Designing a Minibinder for a Butyrivibrio DUF4279 Protein

The target is a DUF4279 domain-containing protein from an unclassified Butyrivibrio.

Target sequence: MKEVLMISGDIVFKIVDNVEIKVDTINGIDPTKLVKRGEIKKFGRESKNLWSHVEHFNNNNEFELHFLEMLTKLCENPENVHQLMETYEYVGITIYIRSDYGQIGWEFSPEMISMIAALGCEVSIDILSGGMVLDN

Starting binder sequence: RPFSPRNMTDEERAAYAEIQVLLKLIDKELGLGGELFYEIMIEVHDDGVDINLDLAKKLRKVYEEVKQ

Here is the predicted structure of the unmutated complex.
């Protein structure tokens, strides 16, 4: 059986600001990455404060499962997320998609779309594709 | 503000495109399997740092060094 076109990557819910981010957990979501303002990154870049939760996925099914779970937790009390959006410069979700293949795909279910709309935050997608082509 | 594809100036857009190309070339020369590109682009998107031409210039120098 030929390999199905699959994705891997990370789903990131994040808060970014120059001011101190005073958040422990949000709707049961713990941070997995914290960066303090002023840290010098590679090539001399200077960071802002970052609070983020990263969920890795290894295939399309894990993407669907992890993203639905994240959206469901955030939507259990969307007012907490809206308050973060009012308090901090940036609150949003970035989906990083990686594949060795040139032709790739994924789906956003109607349920995902509804929850994204209810949260009102930006959802960004960043794709790295290797360009391979499957044989028949 | 965090870097967002929707809000780039023309200069930032050009720098972003050049940075992506250079990271891919450097990653290939070093045999990193896409790891460098992925890591740096996550940092660019997550940390809210400005994209500028200096990053592209630094990456060009790195590429010239690694391909020799």
């Amino acid at each position: 059986m030929k390999e199905v076109l699959m994705i891997s990557g990370d789903i990131v819910f994040k808060i970014v600001d120059n001011v101190e981010i005073k958040v422990d957990t949000i709707n049961g979501i713990d941070p997995t990455k914290l960066v303090k303002r002023g840290e010098i990154k590679k090539f001399g870049r200077e960071s802002k404060n970052l609070w983020s939760h990263v969920e890795h996925f290894n295939n399309n099914n894990e993407f669907e499962l992890h993203f639905l779970e994240m959206l469901t937790k955030l939507c259990e009390n969307p007012e907490n997320v809206h308050q973060l959006m009012e308090t901090y410069e940036y609150v949003g979700i970035t989906i990083y998609i990686r594949s060795d293949y040139g032709q790739i795909g994924w789906e956003f279910s109607p349920e995902m779309i509804s929850m994204i709309a209810a949260l009102g935050c930006e959802v960004s997608i960043d794709i790295l594709s290797g360009g391979m082509v499957l044989d028949n | 503000r965090p870097f967002s594809p929707r809000n780039m100036t023309d200069e930032e857009r050009a720098a972003y495109a050049e940075i992506q190309v250079l990271l891919k070339l450097i990653d290939k020369e070093l045999g990193l399997g896409g790891e460098l590109f992925y890591e740096i682009m996550i940092e660019v998107h997550d940390d809210g740092v400005d994209i500028n031409l200096d990053l592209a210039k630094k990456l060009r120098k790195v590429y010239e060094e690694v391909k020799q």

All structures and binding outcomes here are computational predictions, and none has been measured.

1. Y38V/D46W shrinks an aromatic residue and replaces an acid with a large ring, both in the binder's second helix. The starting binder has no reliable placement on the target, so neither residue has known partners. The design is predicted to bind about as well as the start. Its placement is also uncertain, and the start remains the parent sequence, on which the next changes are made.

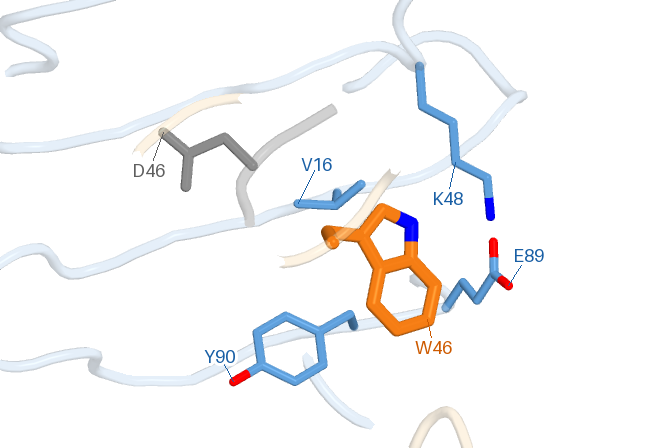
D46W near target V16, K48, E89 and Y90, with the old binder overlaid on the new pose, the old side chain gray, the new one orange and target residues blue. Throughout, dashed lines are the polar contacts of just the one model drawn; only those that persist from model to model count as bonds in the text.

2. R6K/L59E exchanges one basic loop residue for another and puts an acid in the third helix, at positions with no assignable contacts. The calculation disfavors the pair. No dependable complex emerges to explain why, and both changes are dropped.

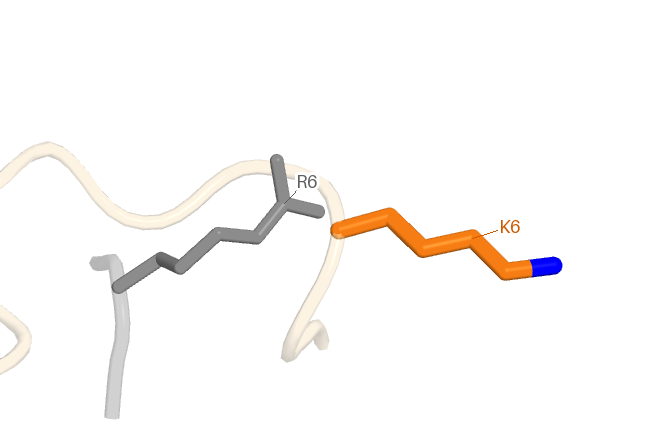
R6K, with the old binder overlaid on the new pose and no target residue near enough to draw.

3. L55F introduces an aromatic ring in the third helix, in place of a leucine whose partners are unknown. Predicted binding is essentially unchanged. The binder still lacks a well-defined position, and the parent sequence stands.

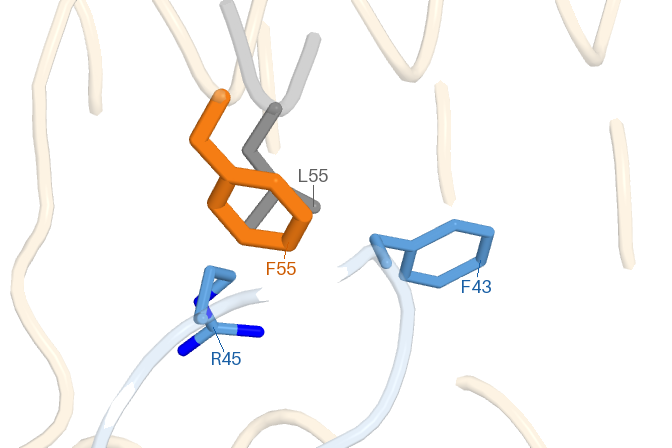
L55F with target F43 and R45.

4. Y38P/D47K places a proline and a charge reversal in the second helix, again where no contacts can be assigned. This design is predicted to bind worse and is set aside. Proline may disturb the helix, but without a trustworthy structure neither change can be blamed.

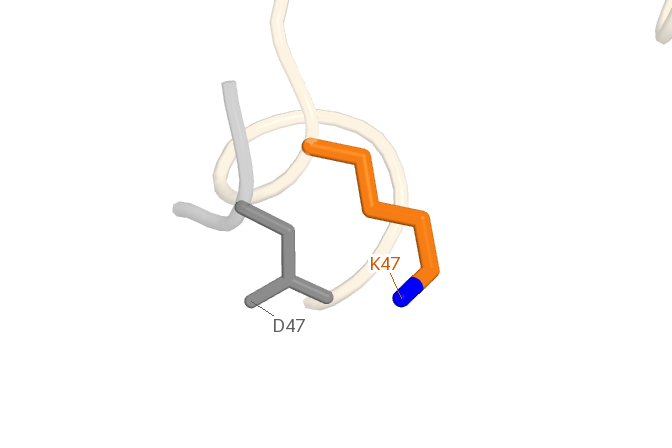
D47K, with the old binder superimposed on the new pose and no target residue within drawing range.

5. P2Y/V49T brings hydroxyl groups to two loop positions that have no established partners. The calculation favors the design, which becomes the parent sequence. A defined complex now appears. Binder Y2 hydrogen-bonds to target K14, rests against V16, E89 and Y90, and makes a backbone hydrogen bond with E89, while binder T49 hydrogen-bonds to target R45. These separate attachments plausibly fix the binder's orientation, although their contributions cannot be told apart.

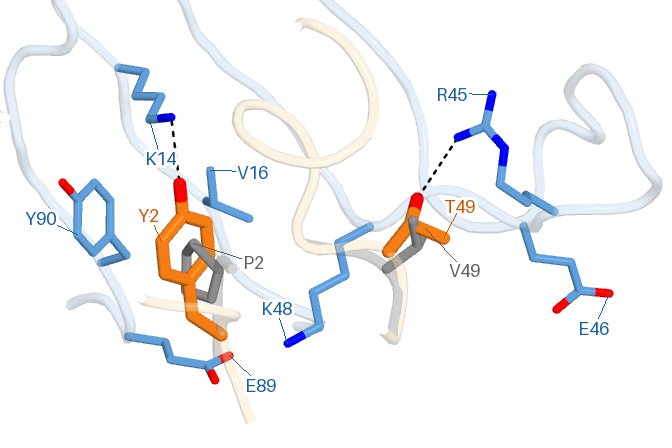
P2Y/V49T with target K14, V16, R45, E46, K48, E89 and Y90.

6. D50P replaces a loop aspartate that has no persistent contact with the target. The design is predicted to bind much better, and the change is carried forward. The proline only grazes target E46, but elsewhere binder E43 gains a salt bridge to target K42, binder V44 meets target R45, and binder D47 pairs backbone to backbone with target K48. Some contacts of binder Y2 and H45 are lost. The benefit is probably indirect: proline may stiffen the loop, and it removes a negative charge near the acidic target E46.

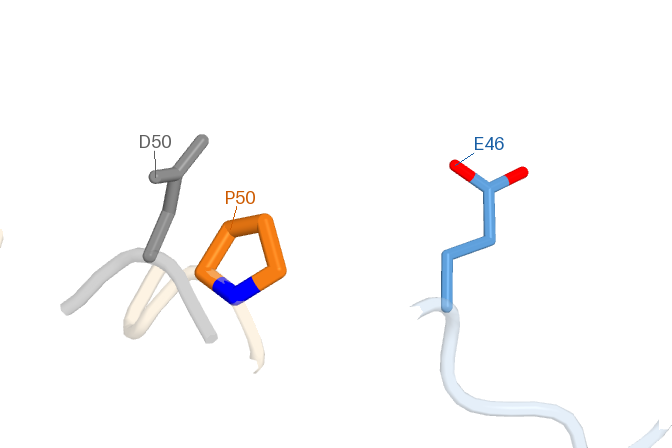
D50P beside target E46.

7. I42M/D47L alters the second helix. Binder I42 lies against target Y96, while D47 forms a salt bridge with target R45, touches S47 and L50, and holds the backbone bond to K48. The calculation strongly disfavors the pair, and it is discarded. Binder M42 still reaches target Y96 and adds D10. Binder L47 contacts target K41, S47 and L50 but makes neither of the aspartate's polar bonds, and binder E43 also loses its salt bridge to target R45. Leaving that arginine without its acidic partners is a likely cost, though the methionine may contribute.

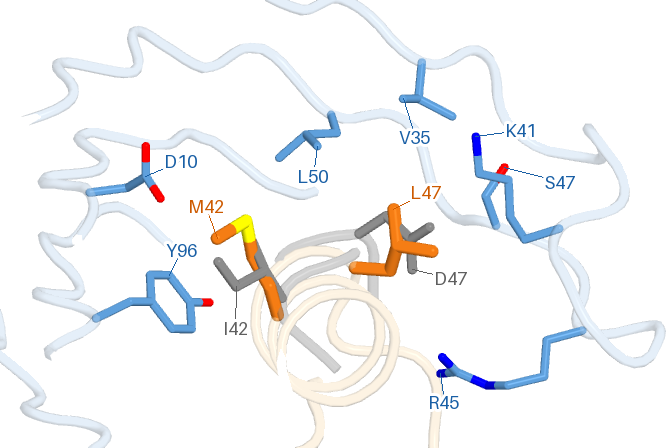
I42M/D47L with target D10, V35, K41, R45, S47, L50 and Y96.

8. Y2R/G48A changes two loop residues. The tyrosine engages target K14, V16, E89 and Y90, whereas the glycine only brushes target V16, S47 and K48. Predicted binding is much worse, so the parent sequence is kept. The binder can no longer be placed reliably. Arginine removes the ring and may repel target K14, while alanine may restrict a backbone turn that glycine permits. Either could account for the result.

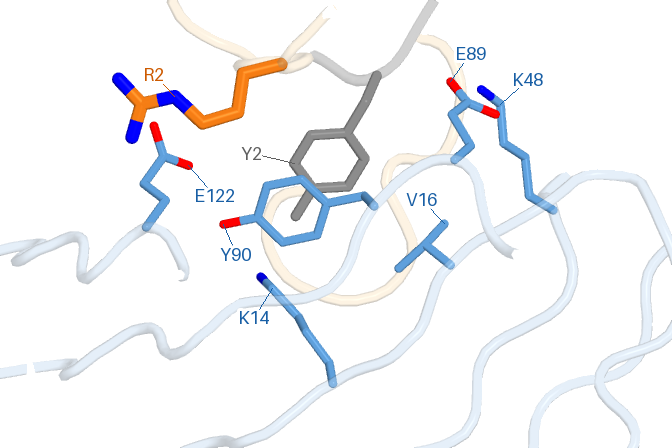
Y2R overlaid on the earlier design's pose, with target K14, V16, K48, E89, Y90 and E122.

9. Y38Q/D46F changes two second-helix residues facing the target's strands. Binder Y38 hydrogen-bonds to target D10 and lies against Y96, R98 and L128. Binder D46 forms a salt bridge with target K14, hydrogen-bonds to Y96 and touches L50. The design is strongly disfavored by the calculation and is not kept. Binder Q38 retains only target L128, while F46 contacts target D10, V12, K33, V54 and Y96. The bonds from binder Y2 to target K14 and from binder E35 to target R98 also vanish. The new packing apparently cannot replace the lost polar bonds, but this design does not separate the two changes.

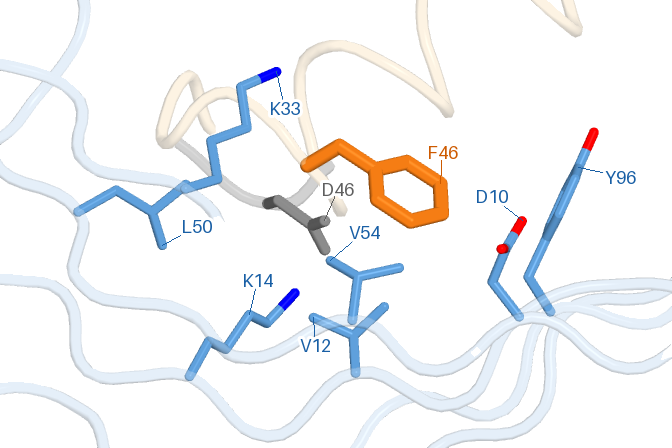
D46F with target D10, V12, K14, K33, L50, V54 and Y96.

10. Y38R acts alone on the same tyrosine, which touches target D10, Y96, R98 and L128. The design is predicted to bind much worse and is dropped. Its placement is too uncertain for contacts to be read. Although arginine could in principle pair with target D10, a positive charge may be poorly tolerated so near target R98.

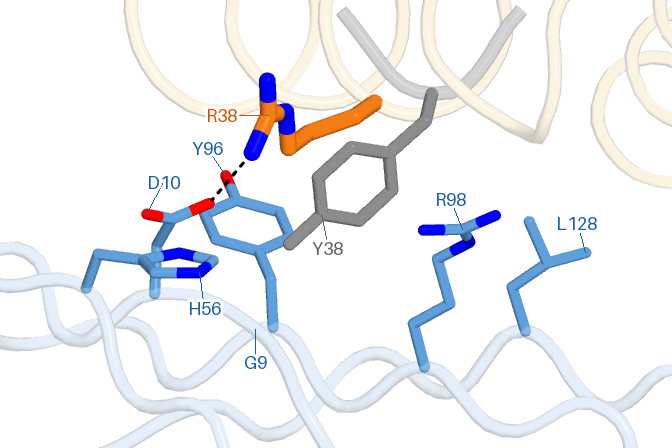
Y38R with target G9, D10, H56, Y96, R98 and L128.

11. G33Q/E35Y replaces a loop glycine that skims target R98 and a second-helix glutamate that forms a salt bridge with it. The calculation disfavors this design, leaving the parent sequence in place. Binder Q33 finds no lasting partner, and Y35 leans on target L128 instead of R98. Nearby, binder F37 and Y38 lose contacts. The missing charge pair, the disturbed neighbors or the loss of glycine's flexibility could each play a part.

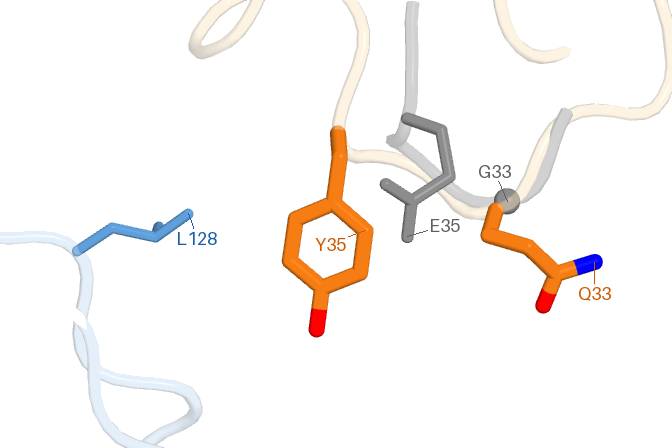
G33Q/E35Y with target L128, the old binder overlaid on the new pose.

12. E35Q/T49S neutralizes the helical glutamate paired with target R98 and takes a methyl group from the loop threonine that bonds to and rests on target R45. The design is predicted to bind much worse, and neither change is retained. Binder Q35 loses the salt bridge and scarcely reaches target L128, while S49 keeps the hydrogen bond to target R45 but not the packing. Binder F37 and Y38 again lose contacts. That recurrence suggests E35 helps seat this end of the helix, though it has not been changed alone.

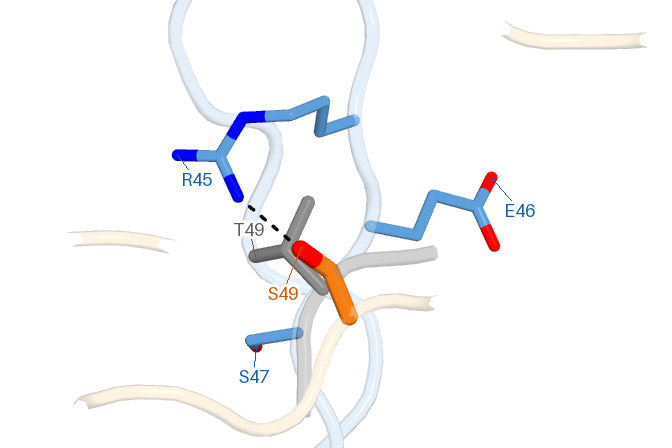
T49S with target R45, E46 and S47.

13. P5W/L59I enlarges a loop proline with no stable target contact and reshapes a third-helix leucine that lies against target F43. Favored by the calculation, the design becomes the parent sequence. Binder W5 makes only glancing contact with target S124, I125 and D126. Binder I59 stays on target F43, now joined by L23 and I26 from the binder's first helix. Meanwhile binder Y38 loses its hold on target D10 and Y96, and binder V44 leaves target R45. Fuller burial of the F43 ring may explain the gain, but neither change can be credited individually.

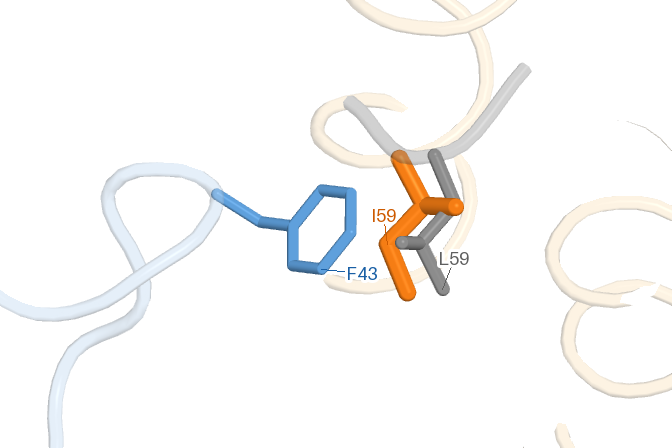
L59I beside target F43.

14. D46L puts a nonpolar residue of similar shape in place of the second-helix aspartate bonded to target K14 and Y96. The design is predicted to bind worse, and the aspartate stays. Leucine touches target V12 and Y96 but forms neither the salt bridge nor the hydrogen bond, and binder D47 slips off target L50. This isolated change suggests that the carboxylate's bonds are worth more here than added hydrophobic contact.

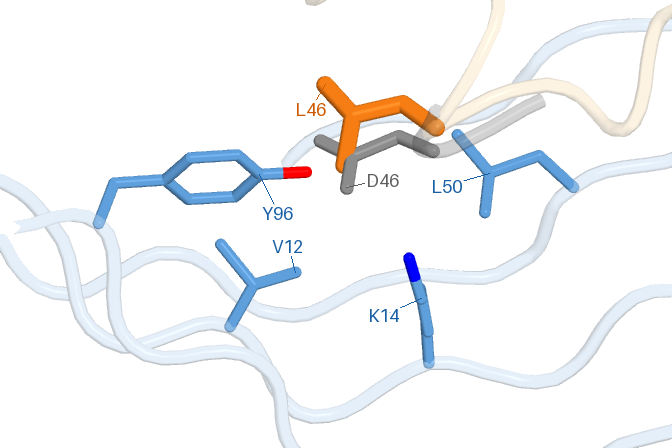
D46L with target V12, K14, L50 and Y96.

15. Y38Q is now made alone, in a parent sequence whose second-helix tyrosine rests on target R98 and L128. The calculation shows no clear preference, so the parent sequence is retained. Binder Q38 keeps target L128, while binder E35 loses its salt bridge to target R98 and binder H45 leaves target Y96. Both the ring and that bridge therefore seem dispensable here. The result also points toward D46F as the main liability in design 9, although Y38 had more partners in that earlier parent sequence.

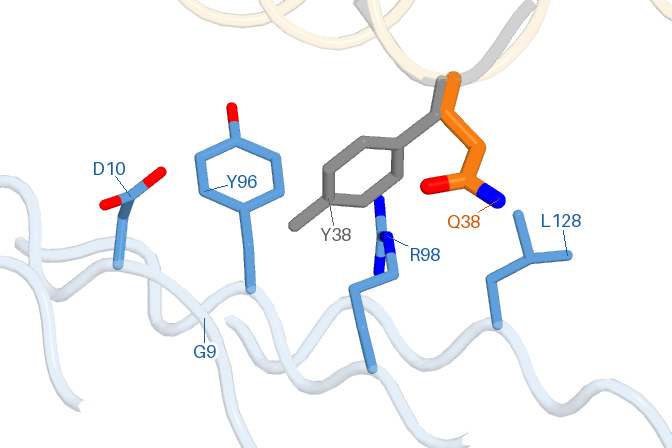
Y38Q with target G9, D10, Y96, R98 and L128.

16. R6N/K58E replaces a loop arginine that lightly touches target E122 and a third-helix lysine that hydrogen-bonds to the backbone of target G44. The pair is disfavored by the calculation and is not adopted. Binder N6 has no consistent partner, and E58 merely grazes target F43. Glutamate cannot donate lysine's hydrogen bond, which offers one explanation, but losing the arginine may also matter.

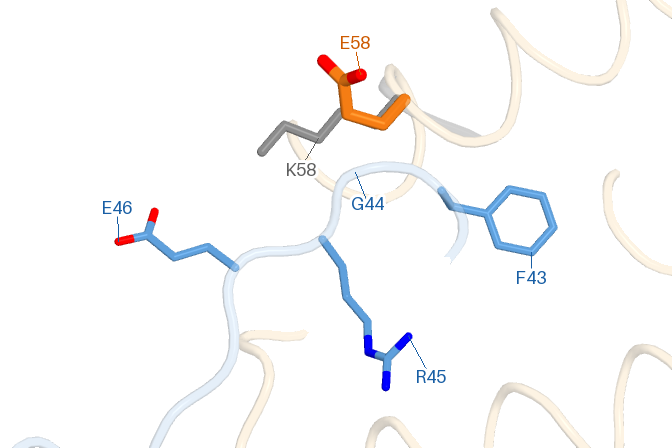
K58E with target F43, G44, R45 and E46.

The best design overall is design 13, which carries P2Y/P5W/V49T/D50P/L59I. It has a confidently modelled interface and is predicted to bind much better than the start.

Final binder sequence: RYFSWRNMTDEERAAYAEIQVLLKLIDKELGLGGELFYEIMIEVHDDGTPINLDLAKKIRKVYEEVKQ

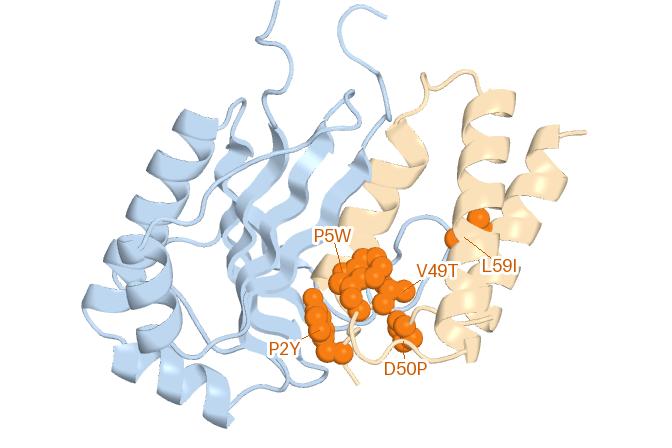
The whole final complex, with the target pale blue, the binder pale orange and side chains that differ from the start shown as orange spheres.

For this target, the predictions favor an acidic second helix that meets its basic residues. Binder E43 pairs with target K42 and R45, binder D47 with target R45, and binder D46 with target K14 while also bonding to target Y96. The evidence is most direct for D46, whereas the bridge from binder E35 to target R98 can be lost without clear cost. Binder I42 and H45 add packing against target Y96.

The predictions also favor nonpolar side chains around target F43, supplied by binder L23, I26, I40, I59 and V62, with binder K58 bonding to the neighboring target G44. In the binder's loops, they prefer tyrosine at position 2 against target K14, V16 and Y90, threonine at 49 against target R45, and proline at 50, which seems to act indirectly.

The changes to avoid are a hydrophobic residue at binder position 46 and arginine at 38, where glutamine is tolerated in the final background. On the weaker evidence of paired changes, the calculation also discourages arginine at 2, leucine at 47, serine at 49, glutamate at 58 and removal of the acid at 35.